# Substitutions in a minibinder against a Pedobacter heavy-metal-binding protein

The starting design is an 81-residue helical minibinder that rests its first two helices against a heavy-metal-binding protein from Pedobacter. All structures and binding effects described here are computed, not measured.

Target sequence: MKKLLTLAAGTLLFLSSCATRVNYIGRTYNPTTDVELFFNTNDVPKKFEVIGKIQGENYGFRNFERLQTKIVEEAKKHGADAIIISGMGDQFLGSEKKTTTETKGTTTTSTTTRADATVPTITADFIKYK

Starting binder: SEQLIKMNVIFLIMMYRRMFKQFADDNEMQYEYLEDMREYVEELLEELEEPNEELEELLEKIKERIKVLEIIQEVIEELLQ

Structure prediction before any mutation:
Amino acid sequence: MKKLLTLAAGTLLFLSSCATRVNYIGRTYNPTTDVELFFNTNDVPKKFEVIGKIQGENYGFRNFERLQTKIVEEAKKHGADAIIISGMGDQFLGSEKKTTTETKGTTTTSTTTRADATVPTITADFIKYK
Amino acid sequence: SEQLIKMNVIFLIMMYRRMFKQFADDNEMQYEYLEDMREYVEELLEELEEPNEELEELLEKIKERIKVLEIIQEVIEELLQ
């Protein structure tokens, strides 16, 4: 295979992998193999402590399965016993962010936010049972 | 698994609702977004071994909104003649 073709193939694969990203902040324990999934804190049947939080970037509904898999893999990797899906938020992508975010508490910001770009994100807590 | 399917359905319902705010004044973007979502939901229903009532209800809502957008577009085109 010529070096030029290998470089092009590598670039395409790299761009694909950047479409699904997660950000974890928390503690890490010995990896787990089975992770339970909850949509409400009140559904958790055991006493637990939150060991960290994860935010999953989602650029659309077609990428959701990959994001789900990545979040579960991260929970196992960091030693969580369960995940609590805490909600969905919006992540700013926007080029217009330069002017609006600096003016907290001024009226000027309300007129320039019309071009904001956002995507839905998934947030979740990683927990360990006591 | 059943929990992952439930997560996917909840996510799709939330994205459907979000679309109305995100594209509130842009019927063309709503239409394109909903056609893509319709295709995805139909694919998902074909892959499931058992019917999913919540996903089927979402599909019907998507189809109904697409029809409304088509009617709106036809009216607009008639007014611009």

On binder helix 1, M7 and F11 cover a largely hydrophobic target surface that includes L37, F39, F64, I85, M88 and I122, while R18 pairs with target D90. Helix 2 meets a target loop, packing against its F61 and offering acidic side chains to its R62. Each trial is compared with the parent sequence, meaning the best design so far.

## Trial 1: N8->I + I10->A

N8->I + I10->A underperforms badly in silico. In the parent, N8 touches target F64 and I10 touches target F39, but the variant has no reliable pose. Either branching at position 8 or lost bulk at position 10 could be responsible.

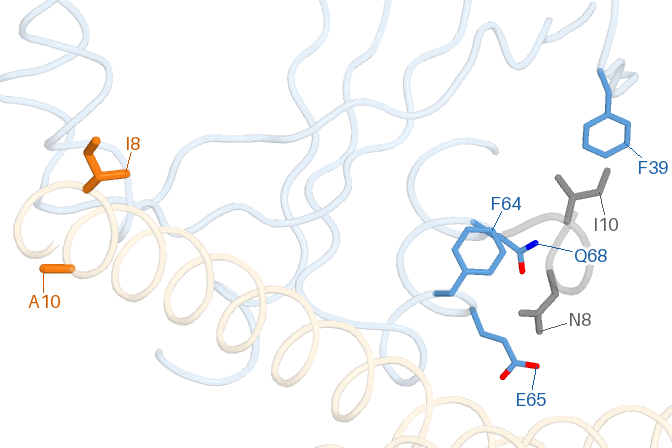
N8->I + I10->A near target F39 and F64, with old side chains gray, new ones orange and target residues blue. Each close-up shows one of several predicted models, with close polar atoms joined by dashes; the text goes by what most predictions agree on, which may be fewer bonds.

## Trial 2: M7->S + N8->L

With M7->S + N8->L, predicted affinity decreases sharply, and the binder's placement becomes uncertain. Serine is probably too small and polar to replace M7 against target L37, F64, I85 and I122, although N8->L may contribute.

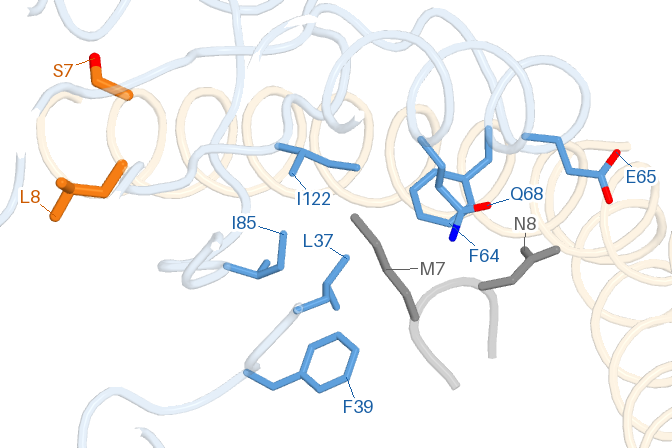
M7->S + N8->L beside target L37, F64, I85 and I122.

## Trial 3: Q3->L + F11->L

Q3->L + F11->L makes the modelled interface deteriorate severely, leaving no dependable pose. Q3 only grazes the target, whereas F11 sits among target F61, F64, M88 and I122. Losing that ring is the likelier cause, though neither substitution is tested alone.

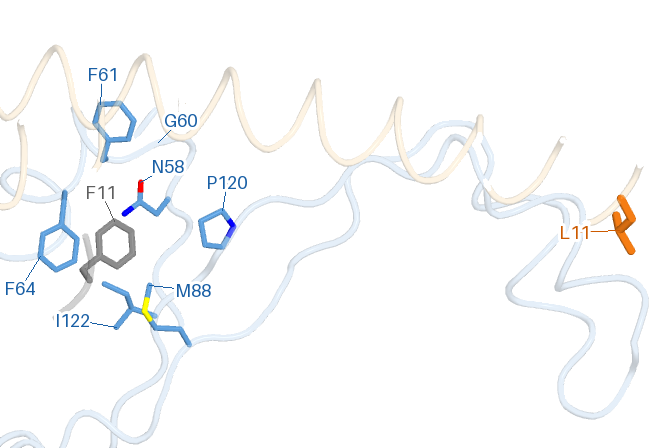
F11->L among target F61, F64, M88 and I122.

## Trial 4: M7->W

M7->W outperforms the parent by a wide margin in silico. Tryptophan keeps methionine's contacts and also reaches target I71 and M88, while binder L4 gains packing against target Q68. The broad indole appears to fill this hydrophobic site more completely. W7 is carried forward.

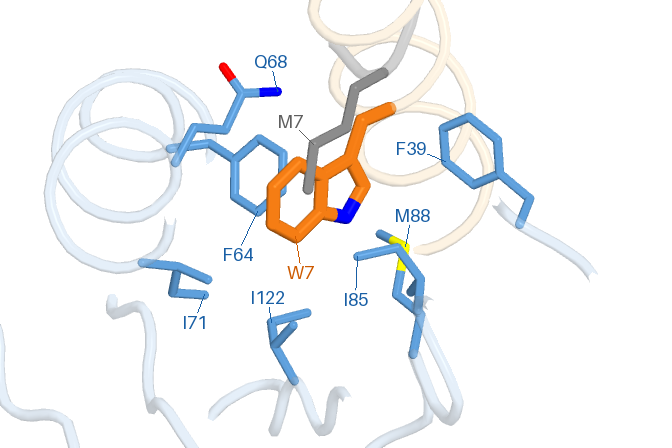
M7->W with target F39, F64, I71 and M88.

## Trial 5: W7->D + M14->F

Predicted affinity decreases steeply with W7->D + M14->F, and no convincing pose emerges. Aspartate would put a charge into the nonpolar site W7 occupies, which is usually costly. Any effect of replacing M14, a neighbour of target M88, cannot be separated out.

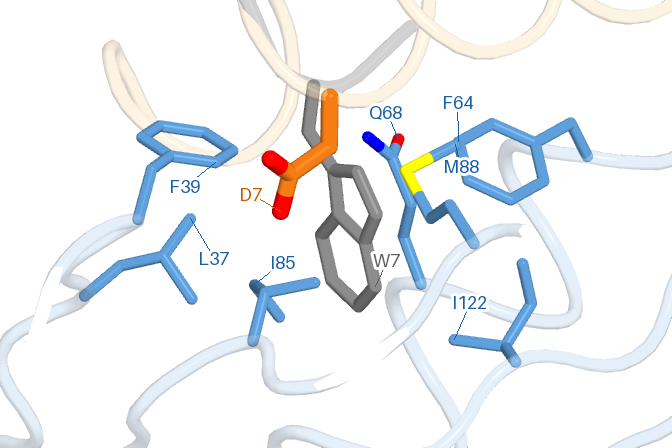
W7->D with target L37, F64, I85 and I122.

## Trial 6: Y40->F

Y40->F strongly underperforms in silico. Binder Y40 lies against target F61 and R62, and removing just its hydroxyl leaves the complex poorly defined. That suggests the hydroxyl matters, but the parent's contacts show no hydrogen bond to explain why.

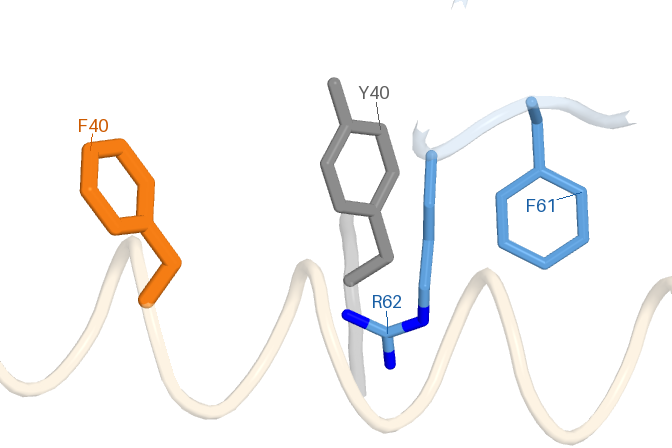
Y40->F beside target F61 and R62.

## Trial 7: I10->M + K21->R

The modelled interface improves with I10->M + K21->R. M10 touches target F39 and M88, as I10 does in the parent. K21 has no consistent partner, but R21 forms a salt bridge with target D90. This bridge is a plausible source of the gain, though methionine's flexibility could also help. Both substitutions join W7 in the parent sequence.

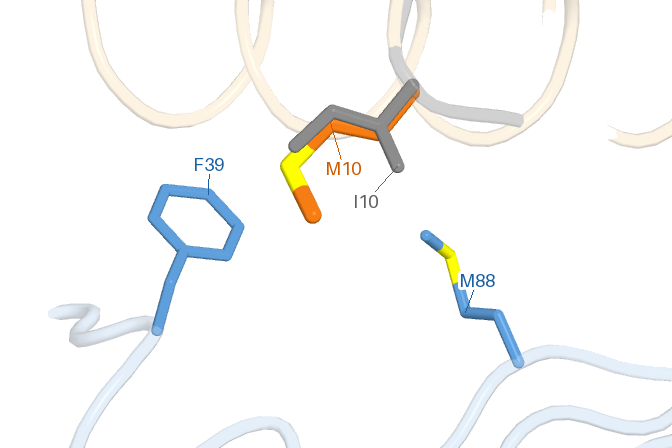
I10->M against target F39 and M88.

## Trial 8: Y33->R + Y40->K

Y33->R + Y40->K brings a large decrease in predicted affinity, with no trustworthy placement. Both tyrosines contact target F61 in the parent. Their replacements remove aromatic surface and would bring positive charge near target R62, and either could hurt.

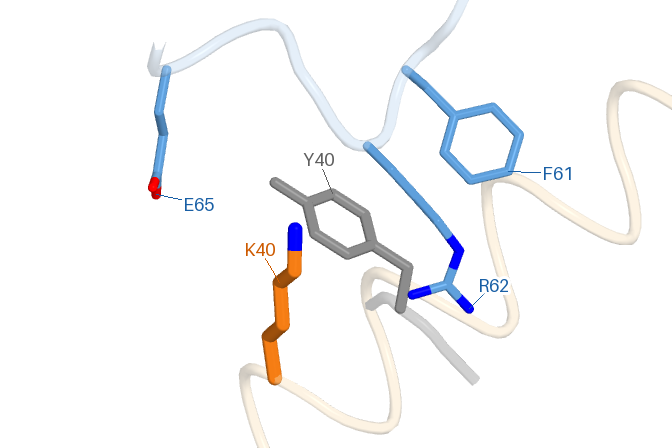
Y40->K near target F61, R62 and E65.

## Trial 9: L4->V

L4->V underperforms the parent in silico. The backbone hydrogen bond to target Q68 survives, but the packing against that residue disappears. Valine, one carbon shorter, probably lacks the reach.

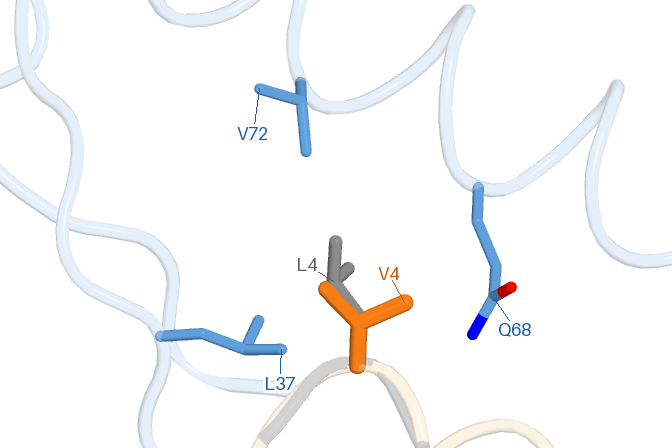
L4->V near target L37, Q68 and V72.

## Trial 10: Y40->Q

After Y40->Q, the modelled interface deteriorates greatly and the pose is unresolved. Glutamine can form hydrogen bonds but has no ring to lay against target F61 and R62. Taken with Y40->F, this suggests the site needs both ring and hydroxyl.

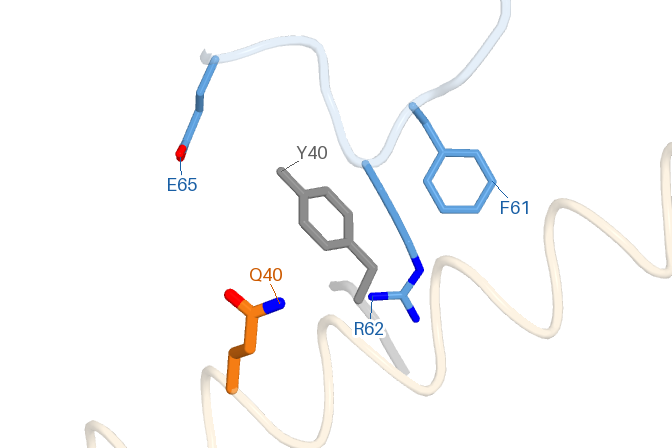
Y40->Q beside target F61, R62 and E65.

## Trial 11: D36->Y

Predicted affinity decreases with D36->Y. Tyrosine packs against target F14, F61 and R62, but gives up aspartate's salt bridge and backbone hydrogen bond to R62. Binder E39 loses its bridge to R62 too. Extra packing, including binder F11 against target F61, apparently cannot repay the lost polar interactions.

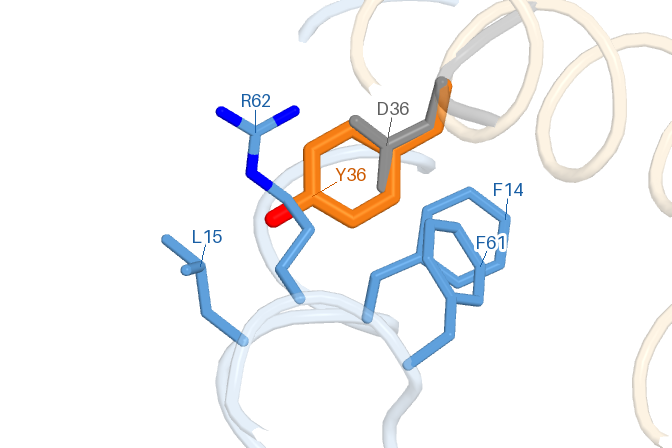
D36->Y with target F14, L15, F61 and R62.

## Trial 12: R18->K

R18->K causes the modelled interface to deteriorate. Arginine bridges to target D90, rests on P120 and donates a hydrogen bond to the T118 backbone. Lysine keeps only packing with D90, although binder M14 gains contact with target M88. With the charge unchanged, the guanidinium group's reach and geometry seem to be what counts.

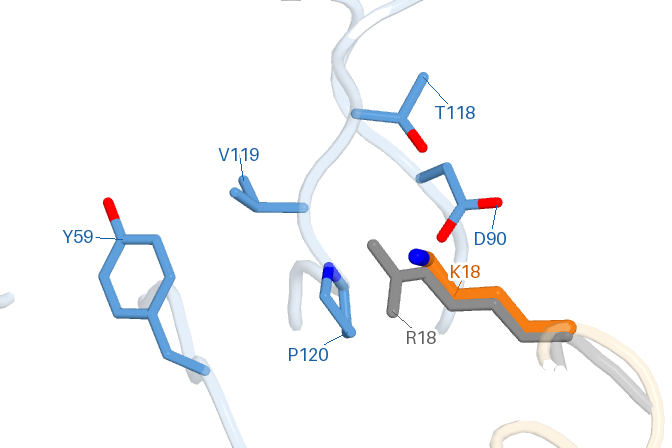
R18->K near target D90, T118 and P120.

## Trial 13: K6->I

In silico, K6->I underperforms heavily. K6 leans on target F39 in the parent, while the variant cannot be placed with confidence. A long cationic side chain may suit that aromatic ring better than a branched hydrocarbon.

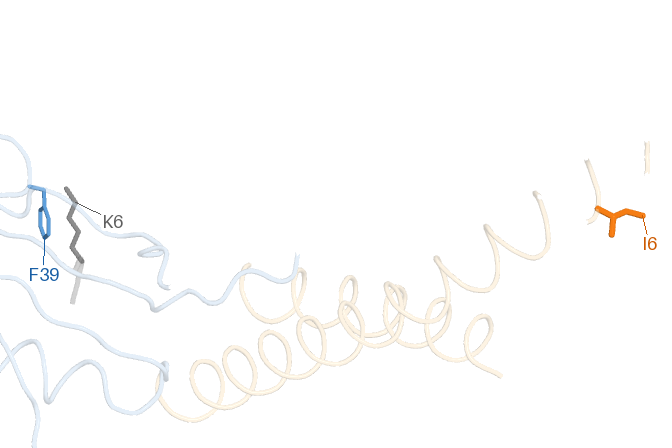
K6->I beside target F39.

## Trial 14: R18->S + E43->R

For R18->S + E43->R, predicted affinity decreases greatly. S18 loses arginine's hold on target D90, T118 and P120, and R43 replaces a salt bridge to target R62 with a nearby like charge. Binder Q3 also loses contact with target F39, while binder M14 gains target M88. Both substitutions plausibly do harm.

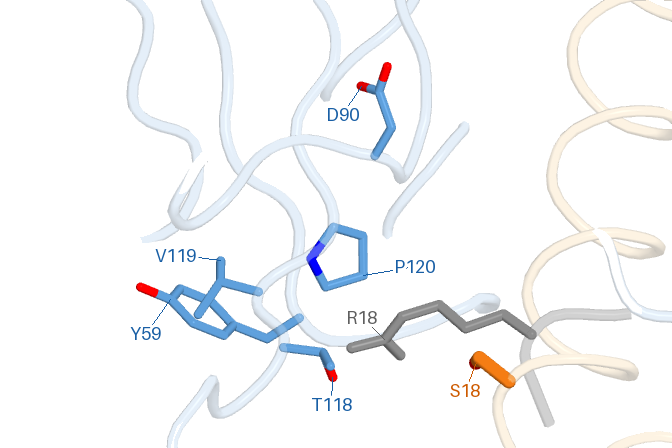
R18->S near target D90, T118 and P120.

## Trial 15: D36->P + Y40->G

The modelled interface deteriorates drastically with D36->P + Y40->G, and no clear pose remains. Both original side chains engage target F61 and R62. Proline and glycine also tend to destabilize helices, so helix 2 itself may suffer.

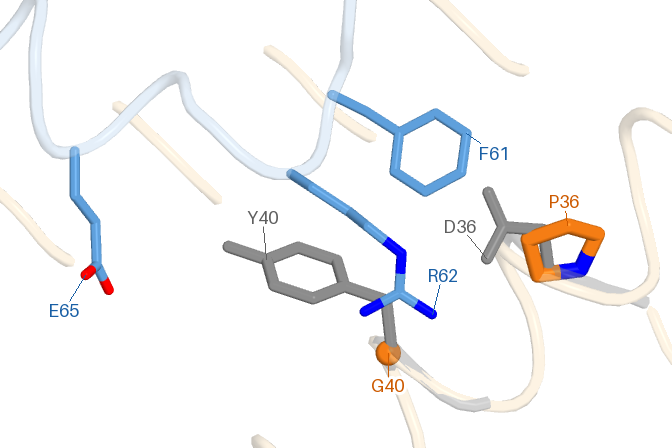
D36->P + Y40->G facing target F61, R62 and E65.

## Trial 16: N8->L + F11->Y

N8->L + F11->Y underperforms by a large margin in silico, without a reliable pose. Tyrosine might bury a hydroxyl where F11 meets target F64, M88 and I122. However, N8->L alters another F64 contact and also appears in trial 2, so the cause is ambiguous.

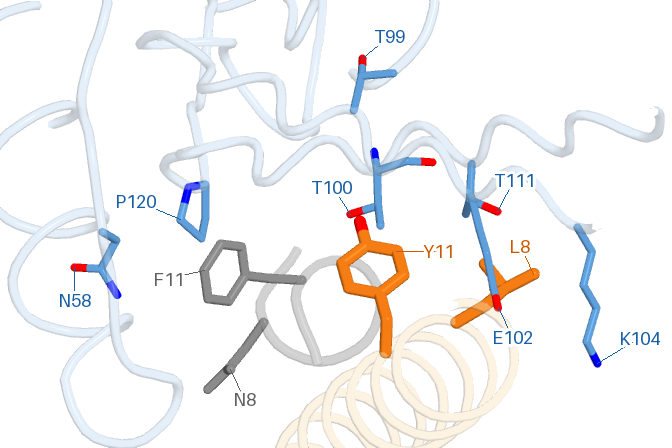
N8->L + F11->Y with target residues including N58, T99, T100 and P120.

## Trial 17: W7->S

W7->S sharply decreases predicted affinity. Serine still touches target F39 and F64 and adds a hydrogen bond to Q68, but loses L37, I71, I85 and I122. Neither that bond nor a new contact between binder F11 and target F61 appears to compensate for the vacated hydrophobic site.

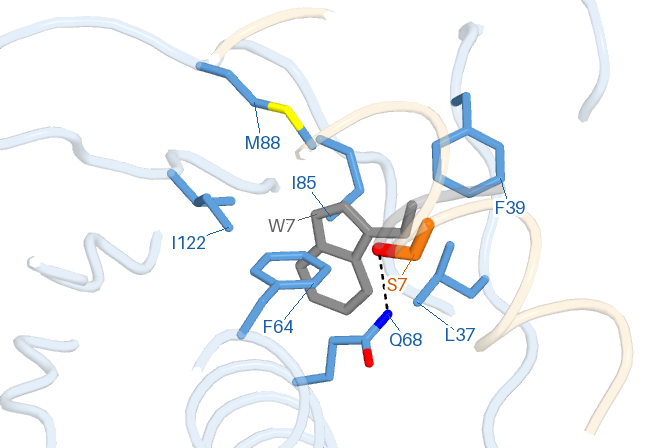
W7->S among target F39, F64, Q68 and I85.

## Trial 18: K6->N

With K6->N, the modelled interface deteriorates severely. Asparagine still contacts target F39, so the contacts do not explain the drop. Both replacements tried here remove lysine's length and charge, and either property could matter.

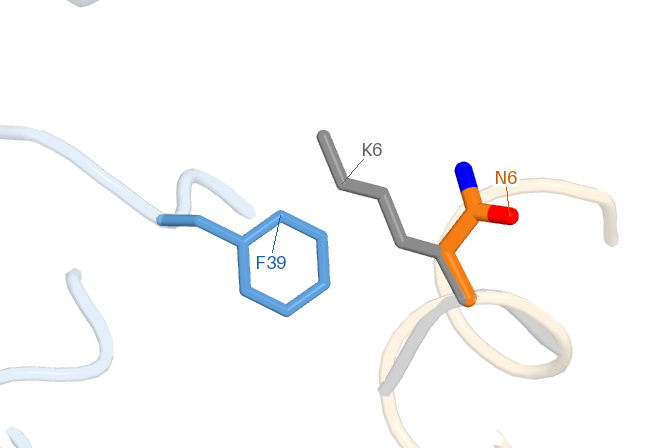
K6->N next to target F39.

## The resulting design and what the target wants

The best design comes from trial 7 and carries M7->W + I10->M + K21->R. It far outperforms the starting design in silico, and its interface is predicted with confidence.

Final binder: SEQLIKWNVMFLIMMYRRMFRQFADDNEMQYEYLEDMREYVEELLEELEEPNEELEELLEKIKERIKVLEIIQEVIEELLQ

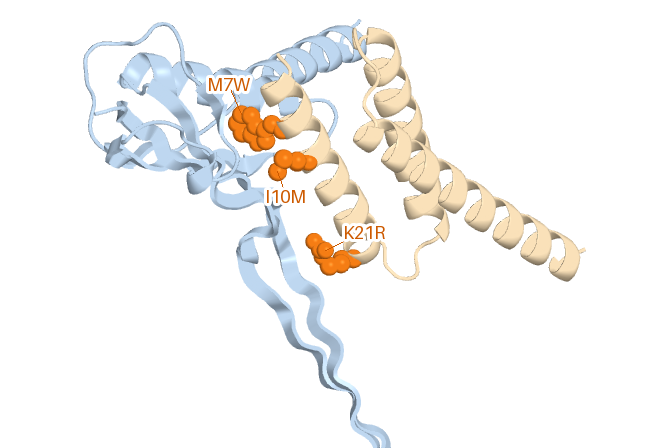
The final complex, with the target pale blue, the binder pale orange and the side chains of M7->W + I10->M + K21->R as orange spheres.

The predictions favor a large hydrophobic anchor at binder position 7, where tryptophan beats methionine and serine in the site lined by target L37, F39, F64, I71, I85 and I122. Around it, they favor keeping L4 against target Q68 and K6 against target F39. Binder N8 and F11 also look worth preserving, though they are only changed in pairs.

Near target D90, the predictions prefer arginine to lysine at binder position 18, and support R21 together with M10. At the target's F61 and R62 loop, they favor tyrosine at binder position 40, with the acidic D36, E39 and E43 around the target arginine.

The changes to avoid, by these predictions, are small or charged residues at position 7, positive charge near target R62, trading salt bridges for bulk, and probably helix breakers in helix 2. Even conservative swaps such as Y40->F, R18->K and L4->V lower predicted affinity.